The starting design was a 118-residue nanobody set against an acyl-CoA thioesterase from Burkholderiales. Every structure and binding outcome here came from computer prediction, and none was measured.

The target: MFVKDKIIRFQHCDPAGIVFYPHYFVLMHELVEDWFTEGIGQSYAQFVKQHGMGLPMVKVECEFLTPNSIGDVISLGLSVKRIGGSSIVLHVRGTARGRESLRSTLTVVHASLRDLRPVRVPDELRSAMARFMES

The starting nanobody: QVQLQESGGGLVQAGGSLRLSCAASGTISRIDLMGWYRQAPGKEREFVATILSSGYADYADSVKGRFTISRDNAKNTVYLQMNSLKPEDTAVYYCAVILDDDDAYAYWGQGTQVTVSS

Backbone model:
């Protein structure tokens, strides 16, 4: 499982100091980029800029369980549920102060940004993703 | 459903060798990925090695140079040759496969115990 800690800041919250839900999706997207760069070991920026590839999100399912407040540290864990030809299904679990904040399933597609078509995940990348398979 | 049968575990002295096997059976699409993962007591299950149908293999840093993964596509069987075993290699070893189909679920074996005595 790939894990990143994030600090809930003023910008993430409504006036009551509780996270406004769209910001969780930004945090999860950042988690996917960090996973690609730090977990898989390929620069996500170069993947996009130099290779013209991306991981567009095509489906998100998310359960919001315990609200998060400004100043909370949320621990976001990412694991791989499925590795298809071009589609990858990820599981994300967020925890703060010993409580589960969210559960999410993200579907991303390995795709060319030049023509917006799915491209088969190459062997090297497929093997690297399999390192994070959810048991 | 795919069924996985691991074998080859056991007790071995440090510096020794073991060879694990895992045979996949059942309703069969082609198998894309086969691999080995391990779980030591009180630890999370961790990646050991994977091999794709193309022969592309990948290894955890902790086992590189000591372990070799191979597969026999005709028998739907994956092997793990474990050499220069250390007490730190003590774990339950699980076989995993991913089918080359639309669902791409991972299927897991029930595990085989490997114990390396000092």
């Amino acid at each position: 499982m790939f894990v990143k800690d994030k600090i809930i800041r003023f910008q993430h919250c409504d006036p009551a100091g509780i996270v406004f839900y769209p910001h969780y999706f930004v945090l999860m997207h950042e988690l996917v980029e960090d996973w690609f760069t730090e977990g898989i070991g390929q620069s996500y920026a170069q993947f996009v800029k130099q290779h013209g590839m991306g991981l567009p999100m095509v489906k998100v399912e998310c359960e919001f369980l315990t609200p998060n407040s400004i100043g909370d540290v949320i621990s976001l864990g990412l694991s791989v549920k499925r590795i298809g030809g071009s589609s990858i299904v990820l599981h994300v679990r967020g925890t703060a102060r010993g409580r589960e904040s969210l559960r999410s399933t993200l579907t991303v597609v390995h795709a060319s940004l030049r023509d917006l078509r799915p491209v088969r995940v190459p062997d090297e990348l497929r093997s690297a993703m399999a390192r994070f398979m959810e048991s | 459903q795919v069924q996985l049968q691991e074998s080859g575990g056991g007790l071995v002295q440090a510096g020794g060798s073991l060879r694990l096997s895992c045979a996949a059976s059942g309703t069969i699409s082609r198998i894309d990925l086969m691999g080995w993962y391990r779980q030591a007591p009180g630890k999370e299950r961790e990646f050991v090695a994977t091999i794709l149908s193309s022969g592309y293999a990948d290894y955890a840093d902790s086992v590189k140079g000591r372990f070799t993964i191979s597969r026999d596509n005709a028998k739907n069987t994956v092997y793990l040759q474990m050499n220069s075993l250390k007490p730190e290699d003590t774990a339950v070893y699980y076989c995993a496969v991913i089918l080359d189909d639309d669902d791409a679920y991972a299927y897991w074996g029930q595990g085989t115990q490997v114990t390396v005595s000092s």

Numbering runs sequentially along each chain and follows no antibody scheme. The nanobody's CDR2 lay along a target helix, with Leu52, Ser54, Tyr56, Asp58 and Tyr59 covering the target from Asp123 to Arg131. In CDR1, Asp32 formed a salt bridge with target Arg126. Framework residues met the helix's end and the tail beyond it, while CDR3 reached target Arg82 and Met133.

## Candidate 1: positions 52 and 98

Mutating leucine 52 to isoleucine and isoleucine 98 to asparagine gave what seemed, in the model, a far weaker binder. Leu52 had rested against target Asp123 and Arg126, and Ile98 against target Met133. The variant could not be placed reliably. Altered branching or the loss of a hydrophobic partner for methionine may have spoiled the fit.

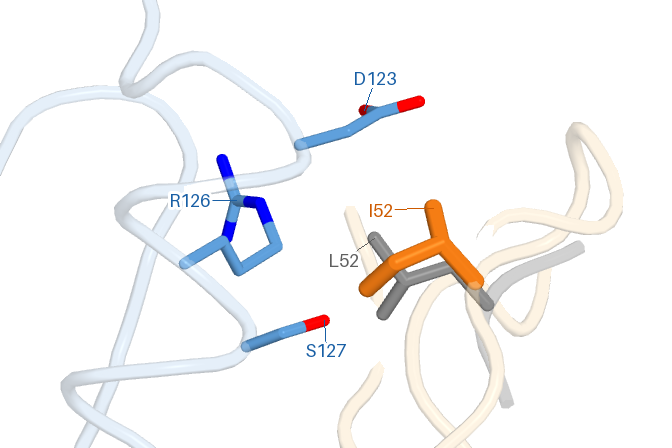
Leucine 52 to isoleucine, with the old side chain gray, the new one orange, and target Asp123, Arg126 and Ser127 blue. Each close-up shows one of several predicted models, with close polar atoms joined by dashes; the description keeps to bonds found in a majority of the models.

## Candidate 2: positions 56 and 58

The binder was changed by tyrosine 56 to lysine and aspartate 58 to glutamate. What followed was a severe impairment of predicted binding. Tyr56 had covered target Asp123, Glu124 and Ser127, while Asp58 paired with target Arg131. No dependable pose emerged. Lysine might complement those acids, but it lacks a flat packing surface, and glutamate carries its charge farther out than aspartate.

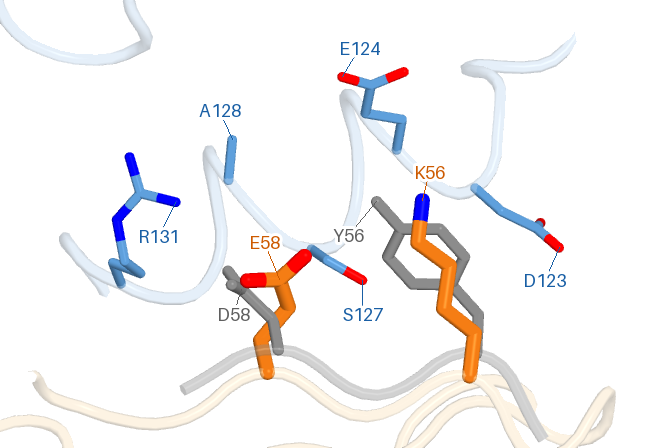
Tyrosine 56 to lysine and aspartate 58 to glutamate, beside target Asp123, Glu124, Ser127 and Arg131.

## Candidate 3: position 52

Leucine 52 to phenylalanine was a large loss for predicted binding. Leucine had fitted against target Asp123 and Arg126, and with the ring in its place the model found no convincing arrangement. Both side chains are hydrophobic, so size and shape probably mattered here.

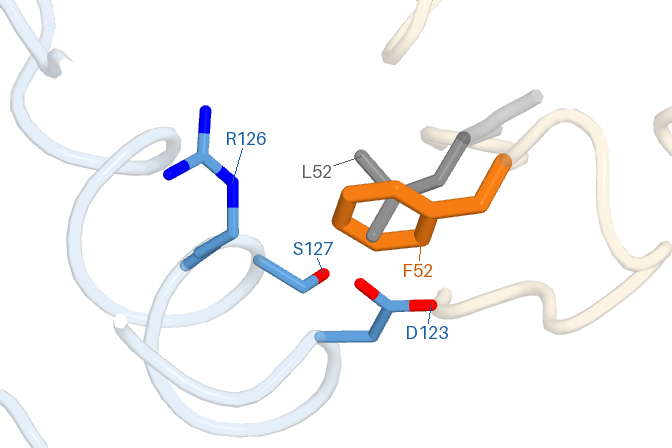
Leucine 52 to phenylalanine, near target Asp123, Arg126 and Ser127.

## Candidate 4: positions 59 and 104

Put simply, tyrosine 59 to tryptophan with alanine 104 to glutamate was predicted to make the binder stick far less tightly. Tyr59 had hydrogen-bonded through its backbone to target Arg131, and Ala104 had grazed target Arg82, Ile83 and Gly84. The new pose was uncertain. Glutamate may have crowded that segment, though tryptophan could equally have been responsible.

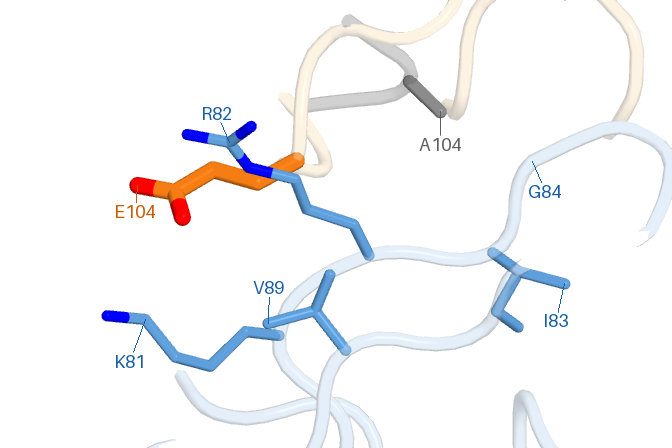
Alanine 104 to glutamate, laid onto the parent's pose beside target Arg82, Ile83 and Gly84.

## Candidate 5: positions 50 and 104

With threonine 50 to glutamine and alanine 104 to phenylalanine, the modelled interaction was greatly weakened. Both original residues had made only glancing contact, Thr50 with target Ser127 and Ala130, and Ala104 with target Arg82 through Gly84. The larger replacements yielded no trustworthy pose, a reminder that light contact need not mean spare room.

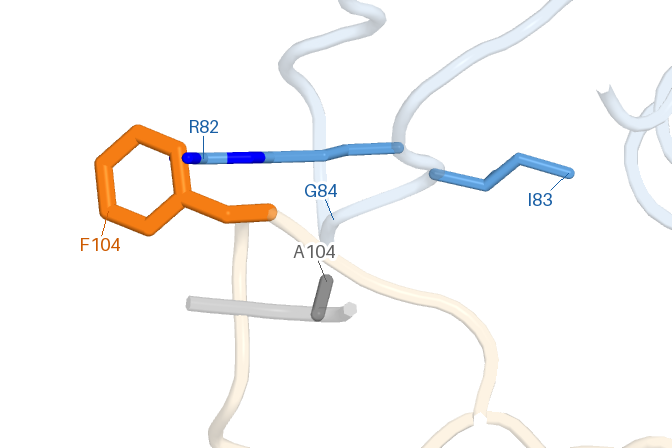
Alanine 104 to phenylalanine, laid onto the parent's pose near target Arg82, Ile83 and Gly84.

## Candidate 6: positions 102 and 106

All told, the variant with aspartate 102 to proline and alanine 106 to proline was predicted to bind more strongly. Position 102 had no lasting target contact before or after. Pro106, however, packed against target Met133, which alanine had only brushed, and binder Trp108 joined it there. Proline restricts the backbone, so a stiffer CDR3 may also have helped. Both mutations entered the parent sequence.

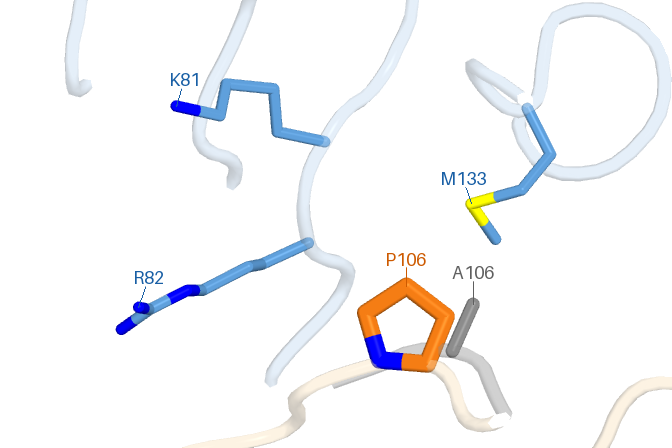
Alanine 106 to proline, with target Lys81, Arg82 and Met133.

## Candidate 7: positions 56 and 58

Modelled with the target, the variant carrying tyrosine 56 to phenylalanine and aspartate 58 to glutamate appeared a much weaker binder than the new parent sequence. Phe56 kept the ring's contacts. Glu58 kept the salt bridge to target Arg131 and added hydrogen bonds to target Ser127 and the Ala128 backbone. Binder Tyr59 lost its backbone bond to Arg131, but the contacts hardly explained so large a drop.

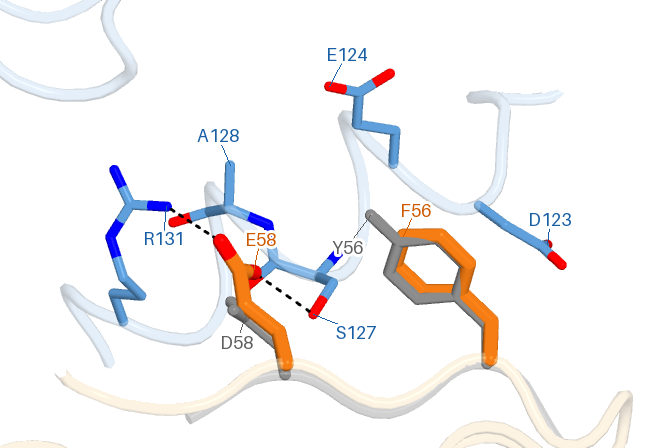
Tyrosine 56 to phenylalanine and aspartate 58 to glutamate, with target Asp123, Ser127, Ala128 and Arg131.

## Candidate 8: position 105

Here the mutation was tyrosine 105 to lysine, and what followed was enhanced predicted binding. By now the tyrosine only skimmed target Arg82. Lysine lay against that arginine, and binder Asp103 gained a salt bridge to it. Despite its like charge, the flexible lysine perhaps let the loop bring its acid into reach. Lys105 was carried forward.

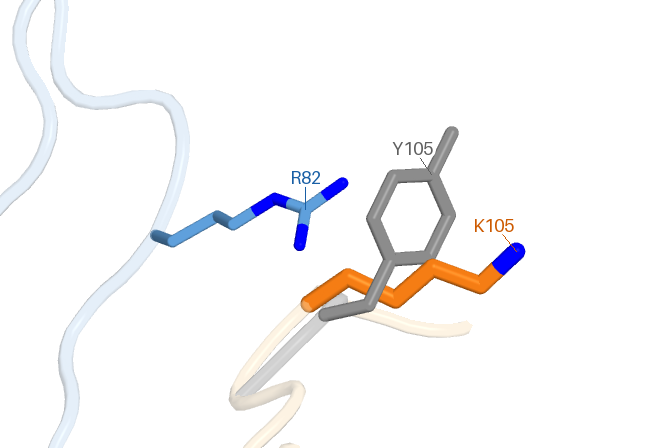
Tyrosine 105 to lysine, beside target Arg82.

## Candidate 9: position 54

Serine 54 to lysine was a heavy loss for computed binding. Serine had hydrogen-bonded to target Asp123. Lysine found no stable partner, and binder Tyr56 also lost its contact with Asp123. A short, well-placed hydroxyl apparently suited this acid better than a long chain of opposite charge.

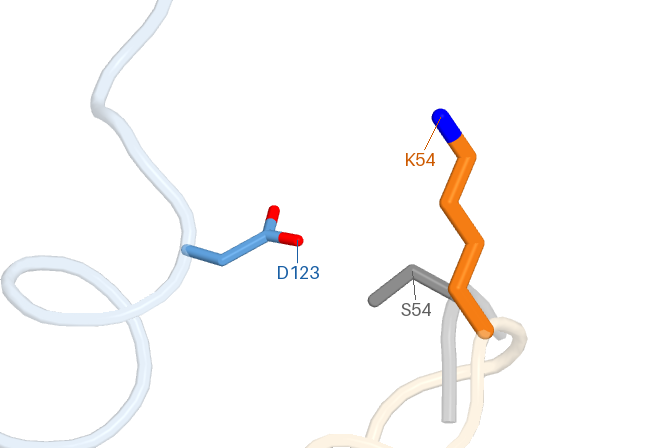
Serine 54 to lysine, beside target Asp123.

## Candidate 10: position 106

In plain terms, proline 106 to glycine made the modelled binder stick less tightly. Proline's packing against target Met133 dwindled to faint contact with it and Lys81, and binder Asp103 lost a backbone hydrogen bond to target Arg82. New contacts between binder Trp108 and target Glu134 seemingly could not make up for lost packing and a looser loop.

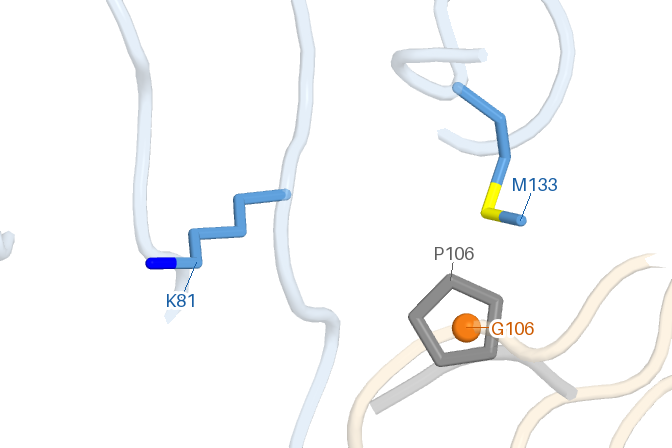
Proline 106 to glycine, near target Lys81 and Met133.

## Candidate 11: positions 58 and 98

In the variant with aspartate 58 to glutamine and isoleucine 98 to valine, the predicted interaction was sharply weakened. The salt bridge to target Arg131 became a hydrogen bond from a neutral side chain. Ile98 had by then touched both target Ile83 and Met133, whereas the shorter valine reached only Met133. Either loss could have mattered.

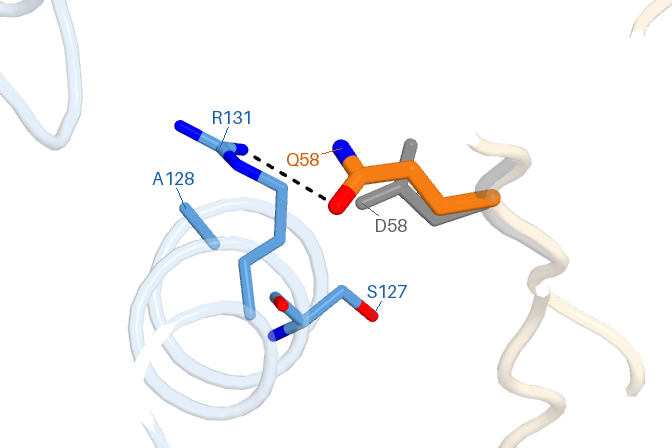
Aspartate 58 to glutamine, with target Ser127, Ala128 and Arg131.

## Candidate 12: positions 32 and 104

Taken together, aspartate 32 to asparagine and alanine 104 to glycine gave a variant expected to bind more strongly. Position 32 gave up salt bridges to target Arg120 and Arg126, while binder Asp100 gained one to Arg120. Gly104 made a backbone-to-backbone hydrogen bond with target Ile83, although binder Asp103 lost its backbone bond to target Arg82. Removing the methyl group plausibly let the two backbones approach. This became the parent sequence.

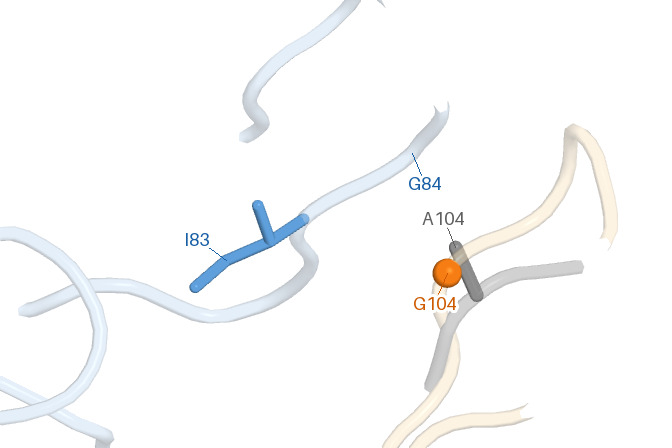
Alanine 104 to glycine, beside target Ile83 and Gly84.

## Candidate 13: positions 32 and 102

Reverting asparagine 32 to aspartate and proline 102 to aspartate produced a binder that seemed about the same in the model. Asp32 regained its bridges to target Arg120 and Arg126, and binder Lys64 no longer sat near the like-charged target Arg131. Position 102 still only grazed the target around Gly84. This hinted that Gly104 and Pro106 lay behind the earlier gains, though the reversions could have offset each other. The parent sequence stayed.

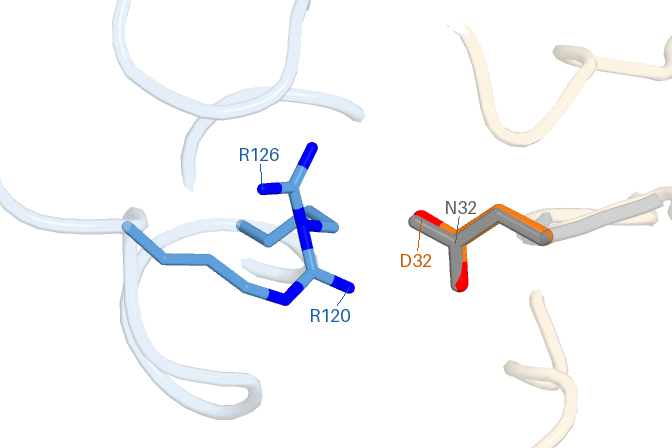
Asparagine 32 to aspartate, with target Arg120 and Arg126.

## Candidate 14: positions 52 and 104

The binder received leucine 52 to arginine and glycine 104 to glutamine. A major impairment of predicted binding followed, with no credible pose. Arginine may have been repelled by target Arg126, where leucine had packed, and glutamine may have obstructed the backbone bond to target Ile83.

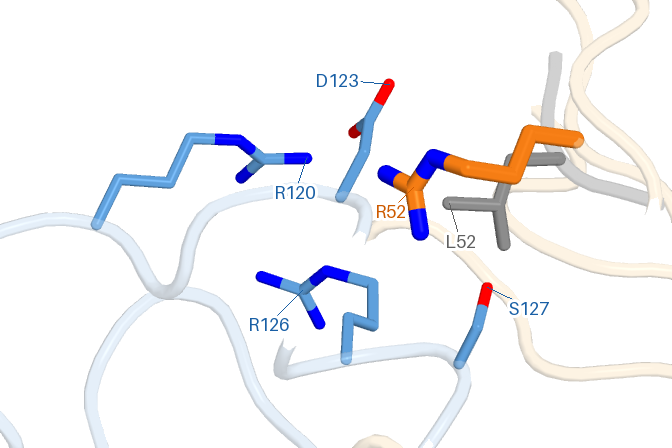
Leucine 52 to arginine, laid onto the parent's pose among target Arg120, Asp123 and Arg126.

## Candidate 15: positions 56 and 100

Tyrosine 56 to phenylalanine with aspartate 100 to leucine was a steep loss for modelled binding. The mutations removed a hydroxyl from the ring lying on target Asp123, Glu124 and Ser127, along with the charge that had paired with target Arg120. The resulting pose was unreliable, and the two effects could not be separated.

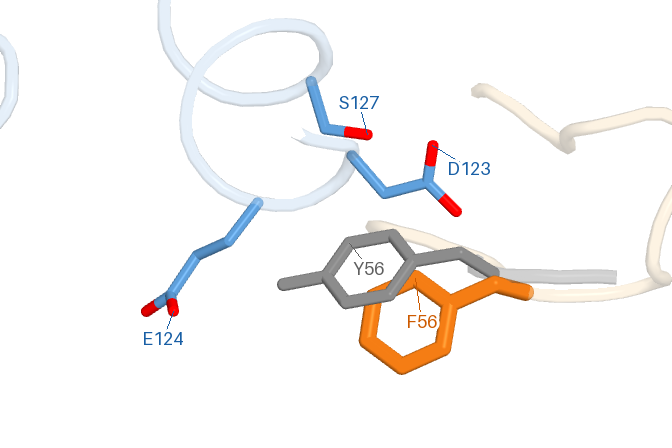
Tyrosine 56 to phenylalanine, laid onto the parent's pose by target Asp123, Glu124 and Ser127.

## What the predictions favored

The best design was candidate 12, predicted to bind far better than the start, with a confidently modelled interface. Its new residues were Asn32, Pro102, Gly104, Lys105 and Pro106.

Its sequence: QVQLQESGGGLVQAGGSLRLSCAASGTISRINLMGWYRQAPGKEREFVATILSSGYADYADSVKGRFTISRDNAKNTVYLQMNSLKPEDTAVYYCAVILDDPDGKPYWGQGTQVTVSS

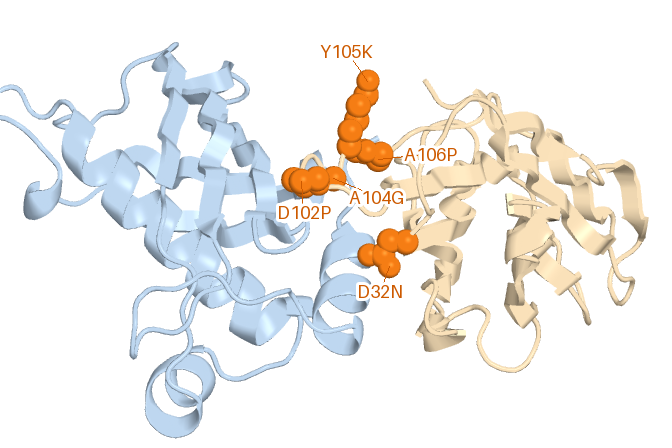
The final complex, with the target pale blue, the binder pale orange, and side chains that differ from the start as orange spheres.

Along the target helix, the predictions favored the original CDR2: leucine at 52 against Asp123 and Arg126, a small hydrogen-bond donor at 54 for Asp123, tyrosine at 56, and a short acid at 58 for Arg131. Binder Tyr59 and the framework's Tyr37, Arg45 and Phe47 supported the helix's end and the tail.

In CDR3, they favored hydrophobic packing around target Met133 from Ile98, Pro106 and Trp108, acids at 100 and 103 for target Arg120 and Arg82, glycine at 104 against the target's Ile83 backbone, and lysine over tyrosine at 105. Binder positions 32 and 102 appeared more tolerant.

Single mutations argued against phenylalanine at 52, lysine at 54 and glycine at 106. Paired mutations suggested, less firmly, avoiding bulk at 104, shorter or polar residues at 98, replacement of Tyr56, and loss of the aspartates at 58 and 100.